The target is a DUF4325 domain-containing protein from Burkholderiales.

Target sequence: MTSLFRVAVPERFKLATRPNGVEARNFVLQTLKDYDSIELDFMGAHLSPSFADECVGILCQILGWEAFKTRIRLANVSDDSKSLIRHVVGRRRAQLDATPASH

Starting minibinder: MIEYELDEFDLDYLQYKIDRAKKKNKLSPKSLKLIKKYEELKKLFKGGDFDEANNLFNKVYIPFIKVFSKEEEEDEV

Backbone model:
């Protein structure tokens, strides 16, 4: 049986600033120690770019794409924030591909 | 003591949206006005006026993404 934890993100965290993104990401990582997957319900709220990058973009970097796809569910994301999340995830994935930049 | 810690990525994302709109030649009068606000924001941030930069960002972010997201919907091939 696959365990799923659901969290209403705006009820627990501010959706702006990088430090608040770190707090939300740490909560997700701790939750994944006890659950197979987590659903992040954004309740239609807007995310700032730095929050989204830290909470979702770097989360993808930490988990890796396969685990991110399997273990992270996003719910009730506004259209504006969907574009932002796609951007930060894509940007962080591209950084992994470009790790040996020079030197 | 912790306030809005606007960082470079918040500006980088706005710049990304502007660059996409320019590439598609989709700049409206509203977009041009918001680009001027972005340039003011960037100047405040680089000048170390972080309280003013945070205040301006909070005023313009949602109007900005609404305008530029509407133009982004035309990304469908």
């Amino acid at each position: 049986m696959t365990s799923l934890f659901r969290v209403a993100v705006p009820e627990r965290f501010k959706l702006a600033t990088r430090p608040n993104g770190v707090e939300a990401r740490n909560f997700v990582l701790q939750t994944l120690k006890d659950y197979d997957s987590i659903e992040l319900d954004f309740m239609g709220a807007h995310l700032s770019p730095s929050f989204a990058d830290e909470c979702v973009g770097i989360l993808c970097q930490i988990l890796g794409w396969e685990a991110f796809k399997t273990r992270i569910r996003l719910a009730n994301v506004s259209d504006d924030s969907k574009s932002l999340i796609r951007h930060v995830v894509g940007r962080r994935r591209a950084q992994l591909d470009a790790t040996p930049a020079s030197h | 003591m912790i306030e809005y810690e606007l960082d470079e990525f918040d500006l980088d994302y706005l710049q990304y949206k502007i660059d996409r709109a320019k590439k598609k030649n989709k700049l409206s009068p509203k977009s041009l006005k918001l680009i001027k606000k972005y340039e003011e924001l960037k100047k405040l941030f680089k000048g170390g006026d972080f309280d003013e930069a945070n205040n301006l960002f909070n005023k313009v972010y949602i109007p900005f993404i609404k305008v530029f997201s509407k133009e982004e919907e035309e990304d469908e091939v």

All structures and changes in binding here are computed predictions, not measurements.

## Mutant 1: E3Q/D10Y

In the E3Q/D10Y mutant, the binder's predicted hold on the target is far weaker, so the start remains the baseline. No reliable complex emerges. D10, in binder helix 1, hydrogen-bonds to target S50, while loop residue E3 has no lasting contact. Replacing those bonds with a bulky ring is the likelier problem.

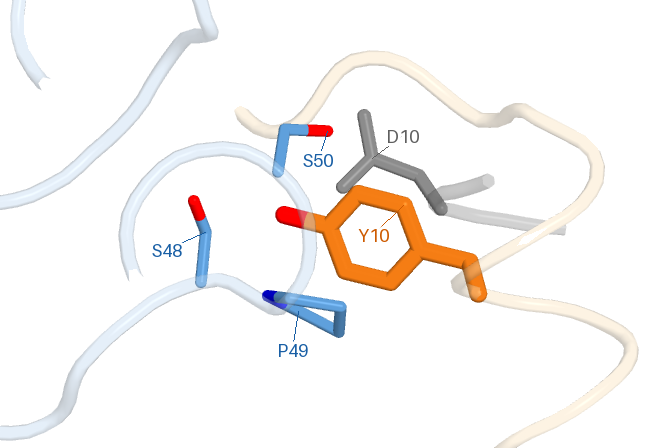
D10Y, with the old side chain in gray, the new one in orange, and target S48, P49 and S50 in blue. Dashes in these pictures mark polar contacts in a single prediction; the text goes by what most predictions agree on, which may be fewer bonds.

## Mutant 2: E5A/F9M

Compared with the baseline, the binder carrying E5A/F9M shows a loss of predicted affinity. F9 in helix 1 rests against target P49, D53, V88 and R91. Methionine loses V88, suggesting that a flexible chain fills this site less well than a ring. Loop position 5 only grazes the target either way.

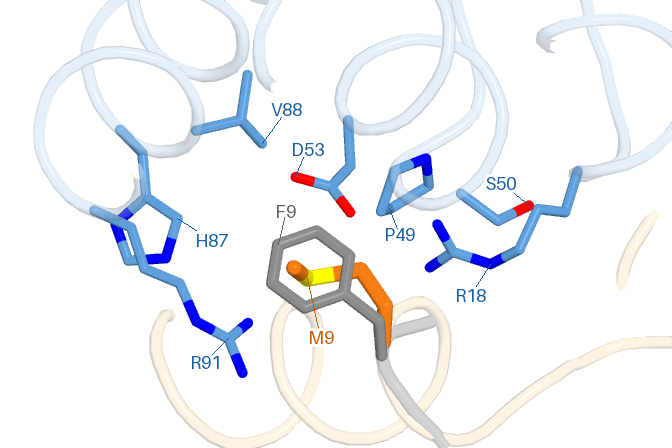
F9M among target P49, D53, V88 and R91.

## Mutant 3: M1S/I65V

M1S/I65V is judged against the baseline, and its computed binding is better. In helix 3, the smaller valine keeps isoleucine's contact with target D80 but gives up target H46. Position 1 has no persistent contact before or after, so the contacts don't explain the gain. Both swaps enter the baseline.

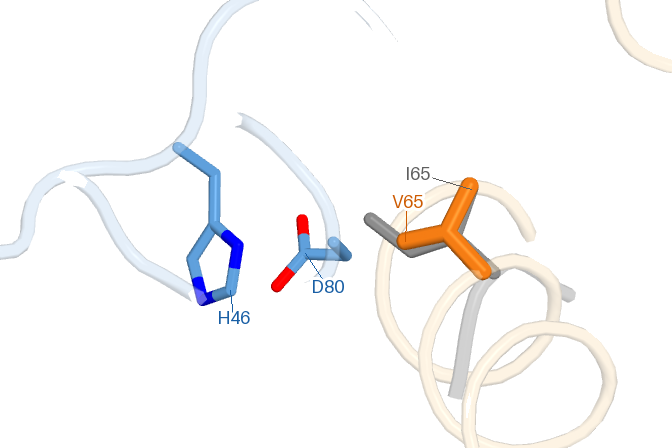
I65V beside target H46 and D80.

## Mutant 4: D7E/Y13A

Under D7E/Y13A, the interface is expected to become far weaker, and the binder cannot be placed with confidence. Loop residue D7 forms a salt bridge with target R18. Y13 in helix 1 lies against target P49, L84 and H87 and hydrogen-bonds to the L84 backbone. Glutamate keeps the charge, whereas alanine removes both ring and hydroxyl, making Y13A the stronger suspect.

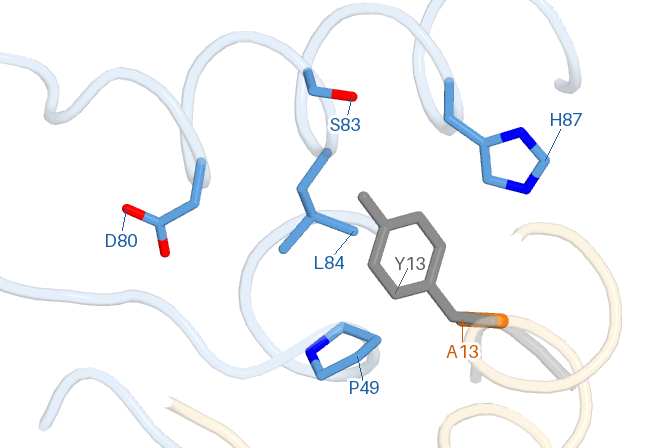
Y13A facing target P49, L84 and H87.

## Mutant 5: D49K/E73R

With D49K/E73R, the binder's modelled grip is about the same, and neither swap is kept. E73 in helix 3 sits near the like-charged target D79, and arginine turns that pairing into a salt bridge. Water may screen these charges enough to limit the benefit. Binder loop position 49 stays off the interface.

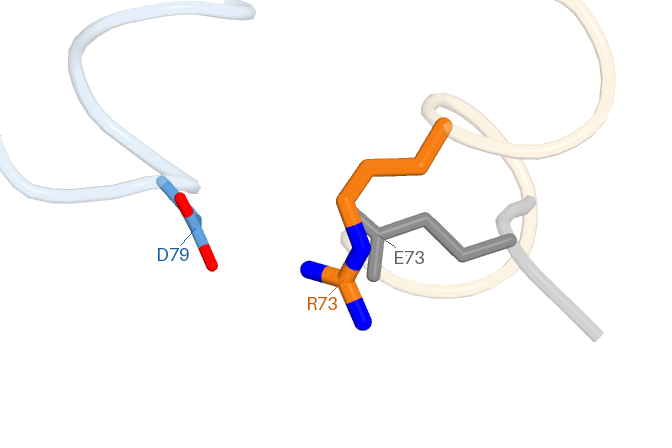
E73R near target D79, with the old binder overlaid on the new pose.

## Mutant 6: D7H/D10W

Relative to the baseline, D7H/D10W shows a large loss of predicted affinity, with no dependable bound structure. It removes both the carboxylate that pairs with target R18 and the one that hydrogen-bonds to target S50. Tryptophan may also be too large to fit beside target P49 and S50.

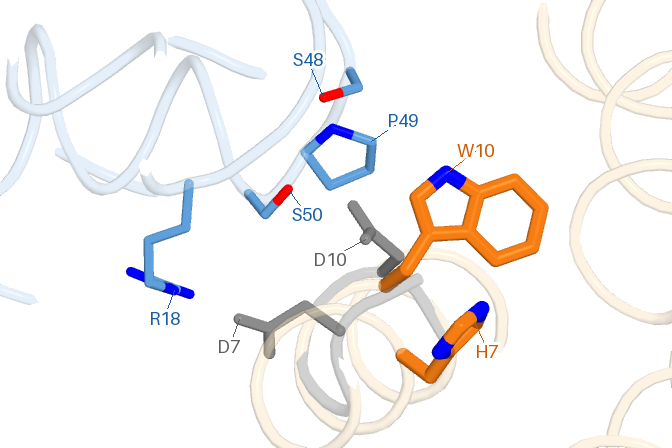
D7H/D10W overlaid on the earlier design's pose, by target R18, S48, P49 and S50.

## Mutant 7: K17H/V65N

K17H/V65N is weighed against the baseline, and its predicted binding is worse. N65 adds a hydrogen bond to target D80, and binder E5 settles onto target T17, while position 17 in helix 1 loses a faint contact with target S83. The new bond may not repay the cost of pulling water off the polar groups.

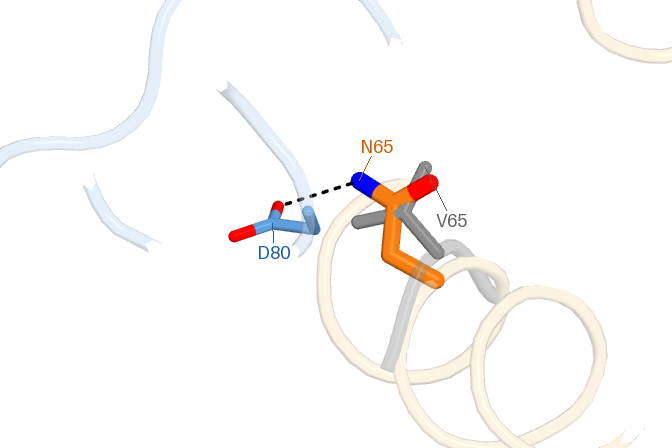
V65N next to target D80.

## Mutant 8: F9Q/I62M

Under F9Q/I62M, the interface is predicted to weaken greatly, leaving no trustworthy pose. Glutamine puts a polar amide where F9 meets the nonpolar target residues P49 and V88, a plausible cause. However, I62 in helix 3 leans on target H46, so its replacement could contribute.

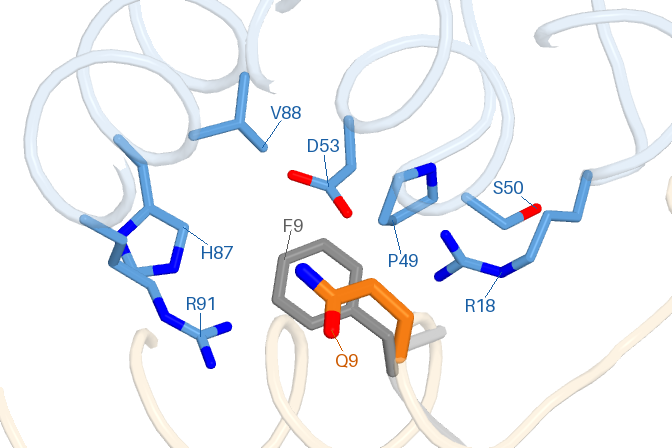
F9Q with target P49, D53, V88 and R91.

## Mutant 9: F57Q/S69G

In the F57Q/S69G mutant, the computed hold is far weaker. Position 57 loses a light touch on target P49, position 69 leaves target D80 and just grazes S83, and binder Y61 no longer packs against target L47. Both swaps are in helix 3, which may be destabilized by a flexible glycine and the loss of a hydrophobic ring.

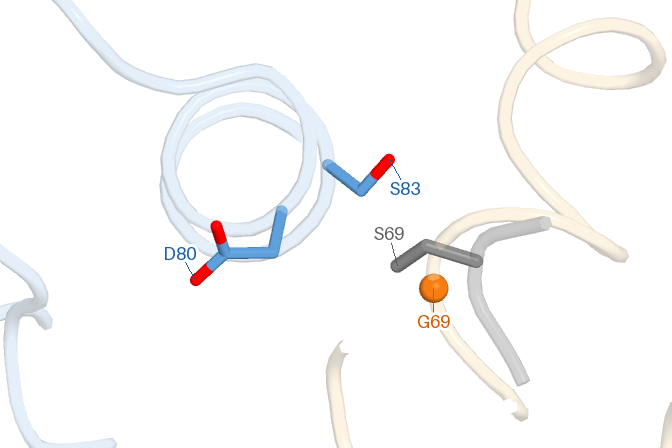
S69G near target D80 and S83.

## Mutant 10: E5L/Y16E

Against the baseline, the binder carrying E5L/Y16E shows a steep drop in predicted affinity and has no convincing placement. E5 only brushes target T17, whereas Y16 in helix 1 rests on target H87. Trading that ring contact for a charge probably hurts, though E5L may share the blame.

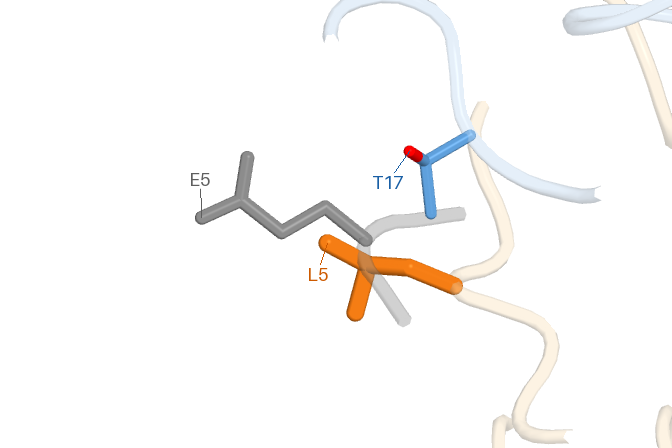
E5L beside target T17.

## Mutant 11: E5I/Y16F

Set beside the baseline, E5I/Y16F is predicted to bind worse. F16 still meets target H87, which binder F9 now reaches too, and position 5 shifts its glancing contact from target T17 to S50. The contacts offer no clear cause. Either the tyrosine hydroxyl or the glutamate could matter.

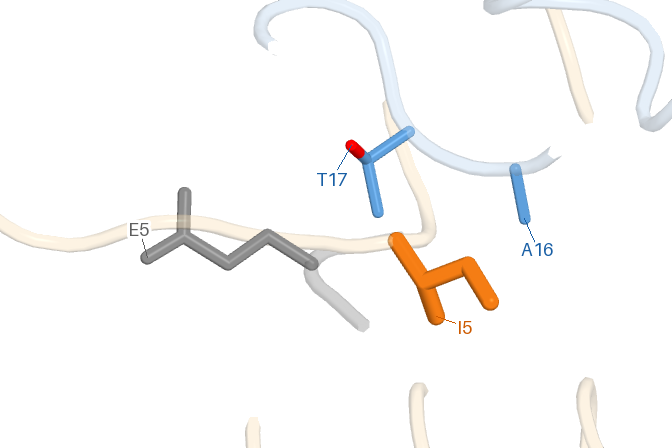
E5I near target A16 and T17.

## Mutant 12: F9M/S69R

Under F9M/S69R, the modelled interface becomes far weaker. M9 again loses target V88, while R69 reaches target D79 and forms a salt bridge with D80. The drop exceeds that of E5A/F9M, hinting that arginine has its own cost despite the bridge, though the baselines differ.

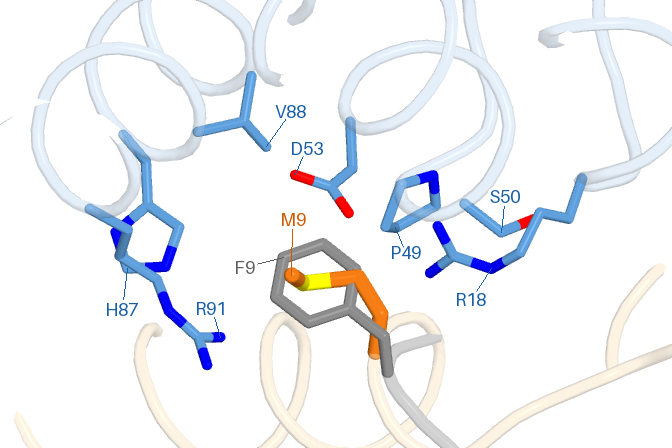
F9M surrounded by target P49, D53, V88 and R91.

## Mutant 13: Y4F/D10S

In the Y4F/D10S mutant, the predicted hold is stronger, and both swaps join the baseline. Loop residue Y4 only skims target T17, but F4 lies against target H46 and S48. S10 keeps contact with target P49 while giving up the hydrogen bonds to S50.

Nearby, binder E5 gains hydrogen bonds to the backbone of target T17 and R18, and binder D7 loses its salt bridge to R18. A more hydrophobic ring and a smaller residue at 10 may together let the loop seat better.

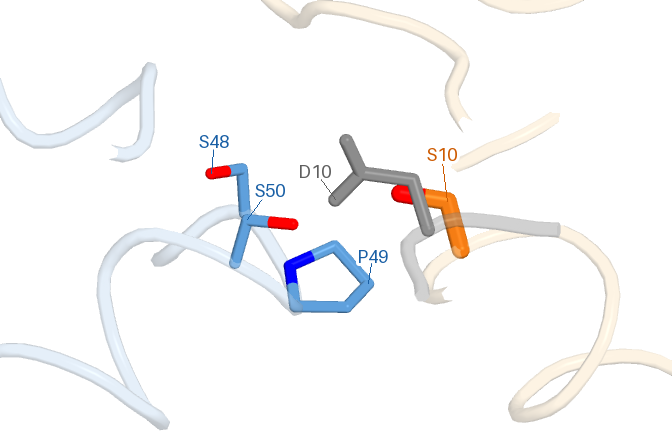
D10S beside target S48, P49 and S50.

## Mutant 14: E8K/S69N

Compared with that baseline, E8K/S69N shows a gain in predicted affinity and is carried forward. Position 8 in helix 1 has no stable target contact either way, and N69 only skims target D79, D80 and S83. Binder F4 picks up target L47, but E5 and Y61 each lose a hydrogen bond to the target backbone, and F9 leaves target S50. These changes don't readily explain the gain.

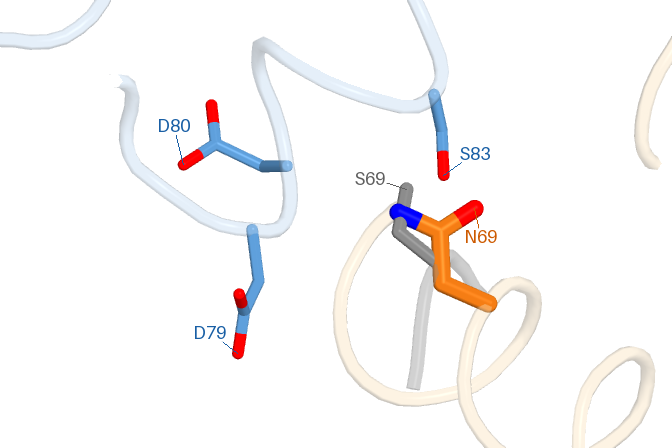
S69N near target D79, D80 and S83.

## Mutant 15: F4W/E5Q

F4W/E5Q is assessed against the new baseline, and its computed binding is far worse. W4 keeps the contacts with target A16, H46, L47 and S48 and adds P49, while Q5 lets go of target T17. The larger ring may strain the loop, or the glutamate may be needed to position it.

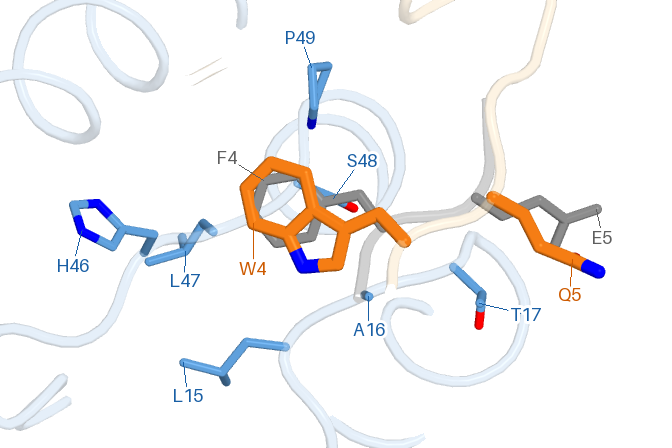
F4W/E5Q with target A16, T17 and H46 through P49.

## Mutant 16: Y16N/N69K

Under Y16N/N69K, the interface is expected to be much weaker. N16 still touches target H87, though an amide offers less surface than a ring. K69 lies against target D79 without a salt bridge. Lost aromatic packing or the cost of ordering a long lysine could be responsible.

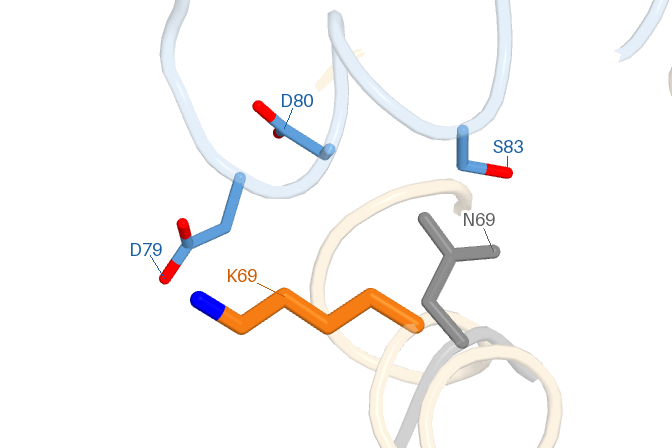
N69K by target D79, D80 and S83.

## Mutant 17: S10Y/Y16L

With S10Y/Y16L, the predicted hold is far weaker, and no credible complex forms. Tyrosine probably crowds the spot where S10 meets target P49, in line with the other aromatics tried there. Leucine also removes the ring that rests on target H87.

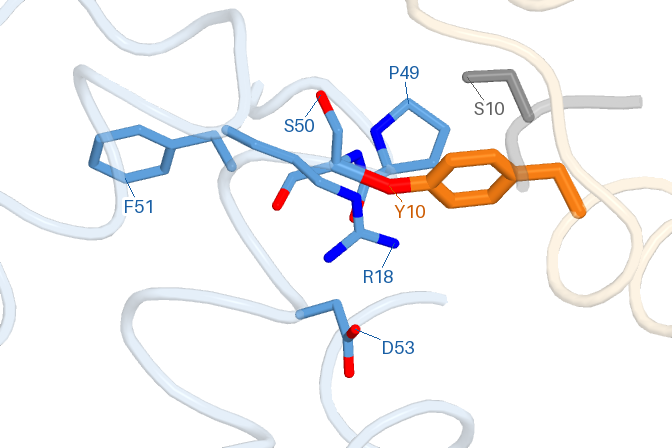
S10Y among target R18, P49, S50, F51 and D53.

## What this target wants

The best design is mutant 14, which carries M1S/Y4F/E8K/D10S/I65V/S69N. It is predicted to bind far better than the start, with a confidently modelled interface.

Final sequence: SIEFELDKFSLDYLQYKIDRAKKKNKLSPKSLKLIKKYEELKKLFKGGDFDEANNLFNKVYIPFVKVFNKEEEEDEV

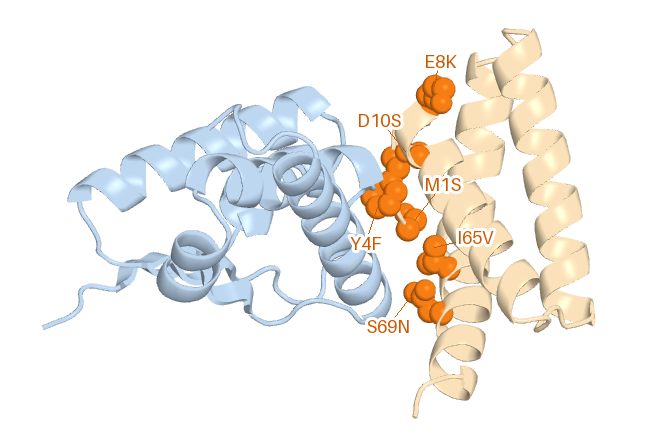
The final complex, with the target in pale blue, the binder in pale orange and side chains that differ from the start as orange spheres.

Every swap comes paired with another, so preferences at single positions are inferences. The predictions favor an interface carried by binder aromatics: F4 against target A16 and H46 through S48, F9 against P49, D53, V88 and R91, Y13 against P49, L84 and H87, and Y16 against H87. From helix 3, Y61 and I62 add packing on target P49 and H46, respectively.

Around these, the predictions favor glutamate at binder position 5, a small residue such as serine at 10, valine at 65 and asparagine at 69. They argue against bulky rings at 10, tryptophan at 4, replacing the aromatics at 9, 13 or 16, and glycine or long basic side chains at 69. No mutant that adds a salt bridge or hydrogen bond to target D79 or D80 improves predicted binding, so well-fitted rings look like the better priority.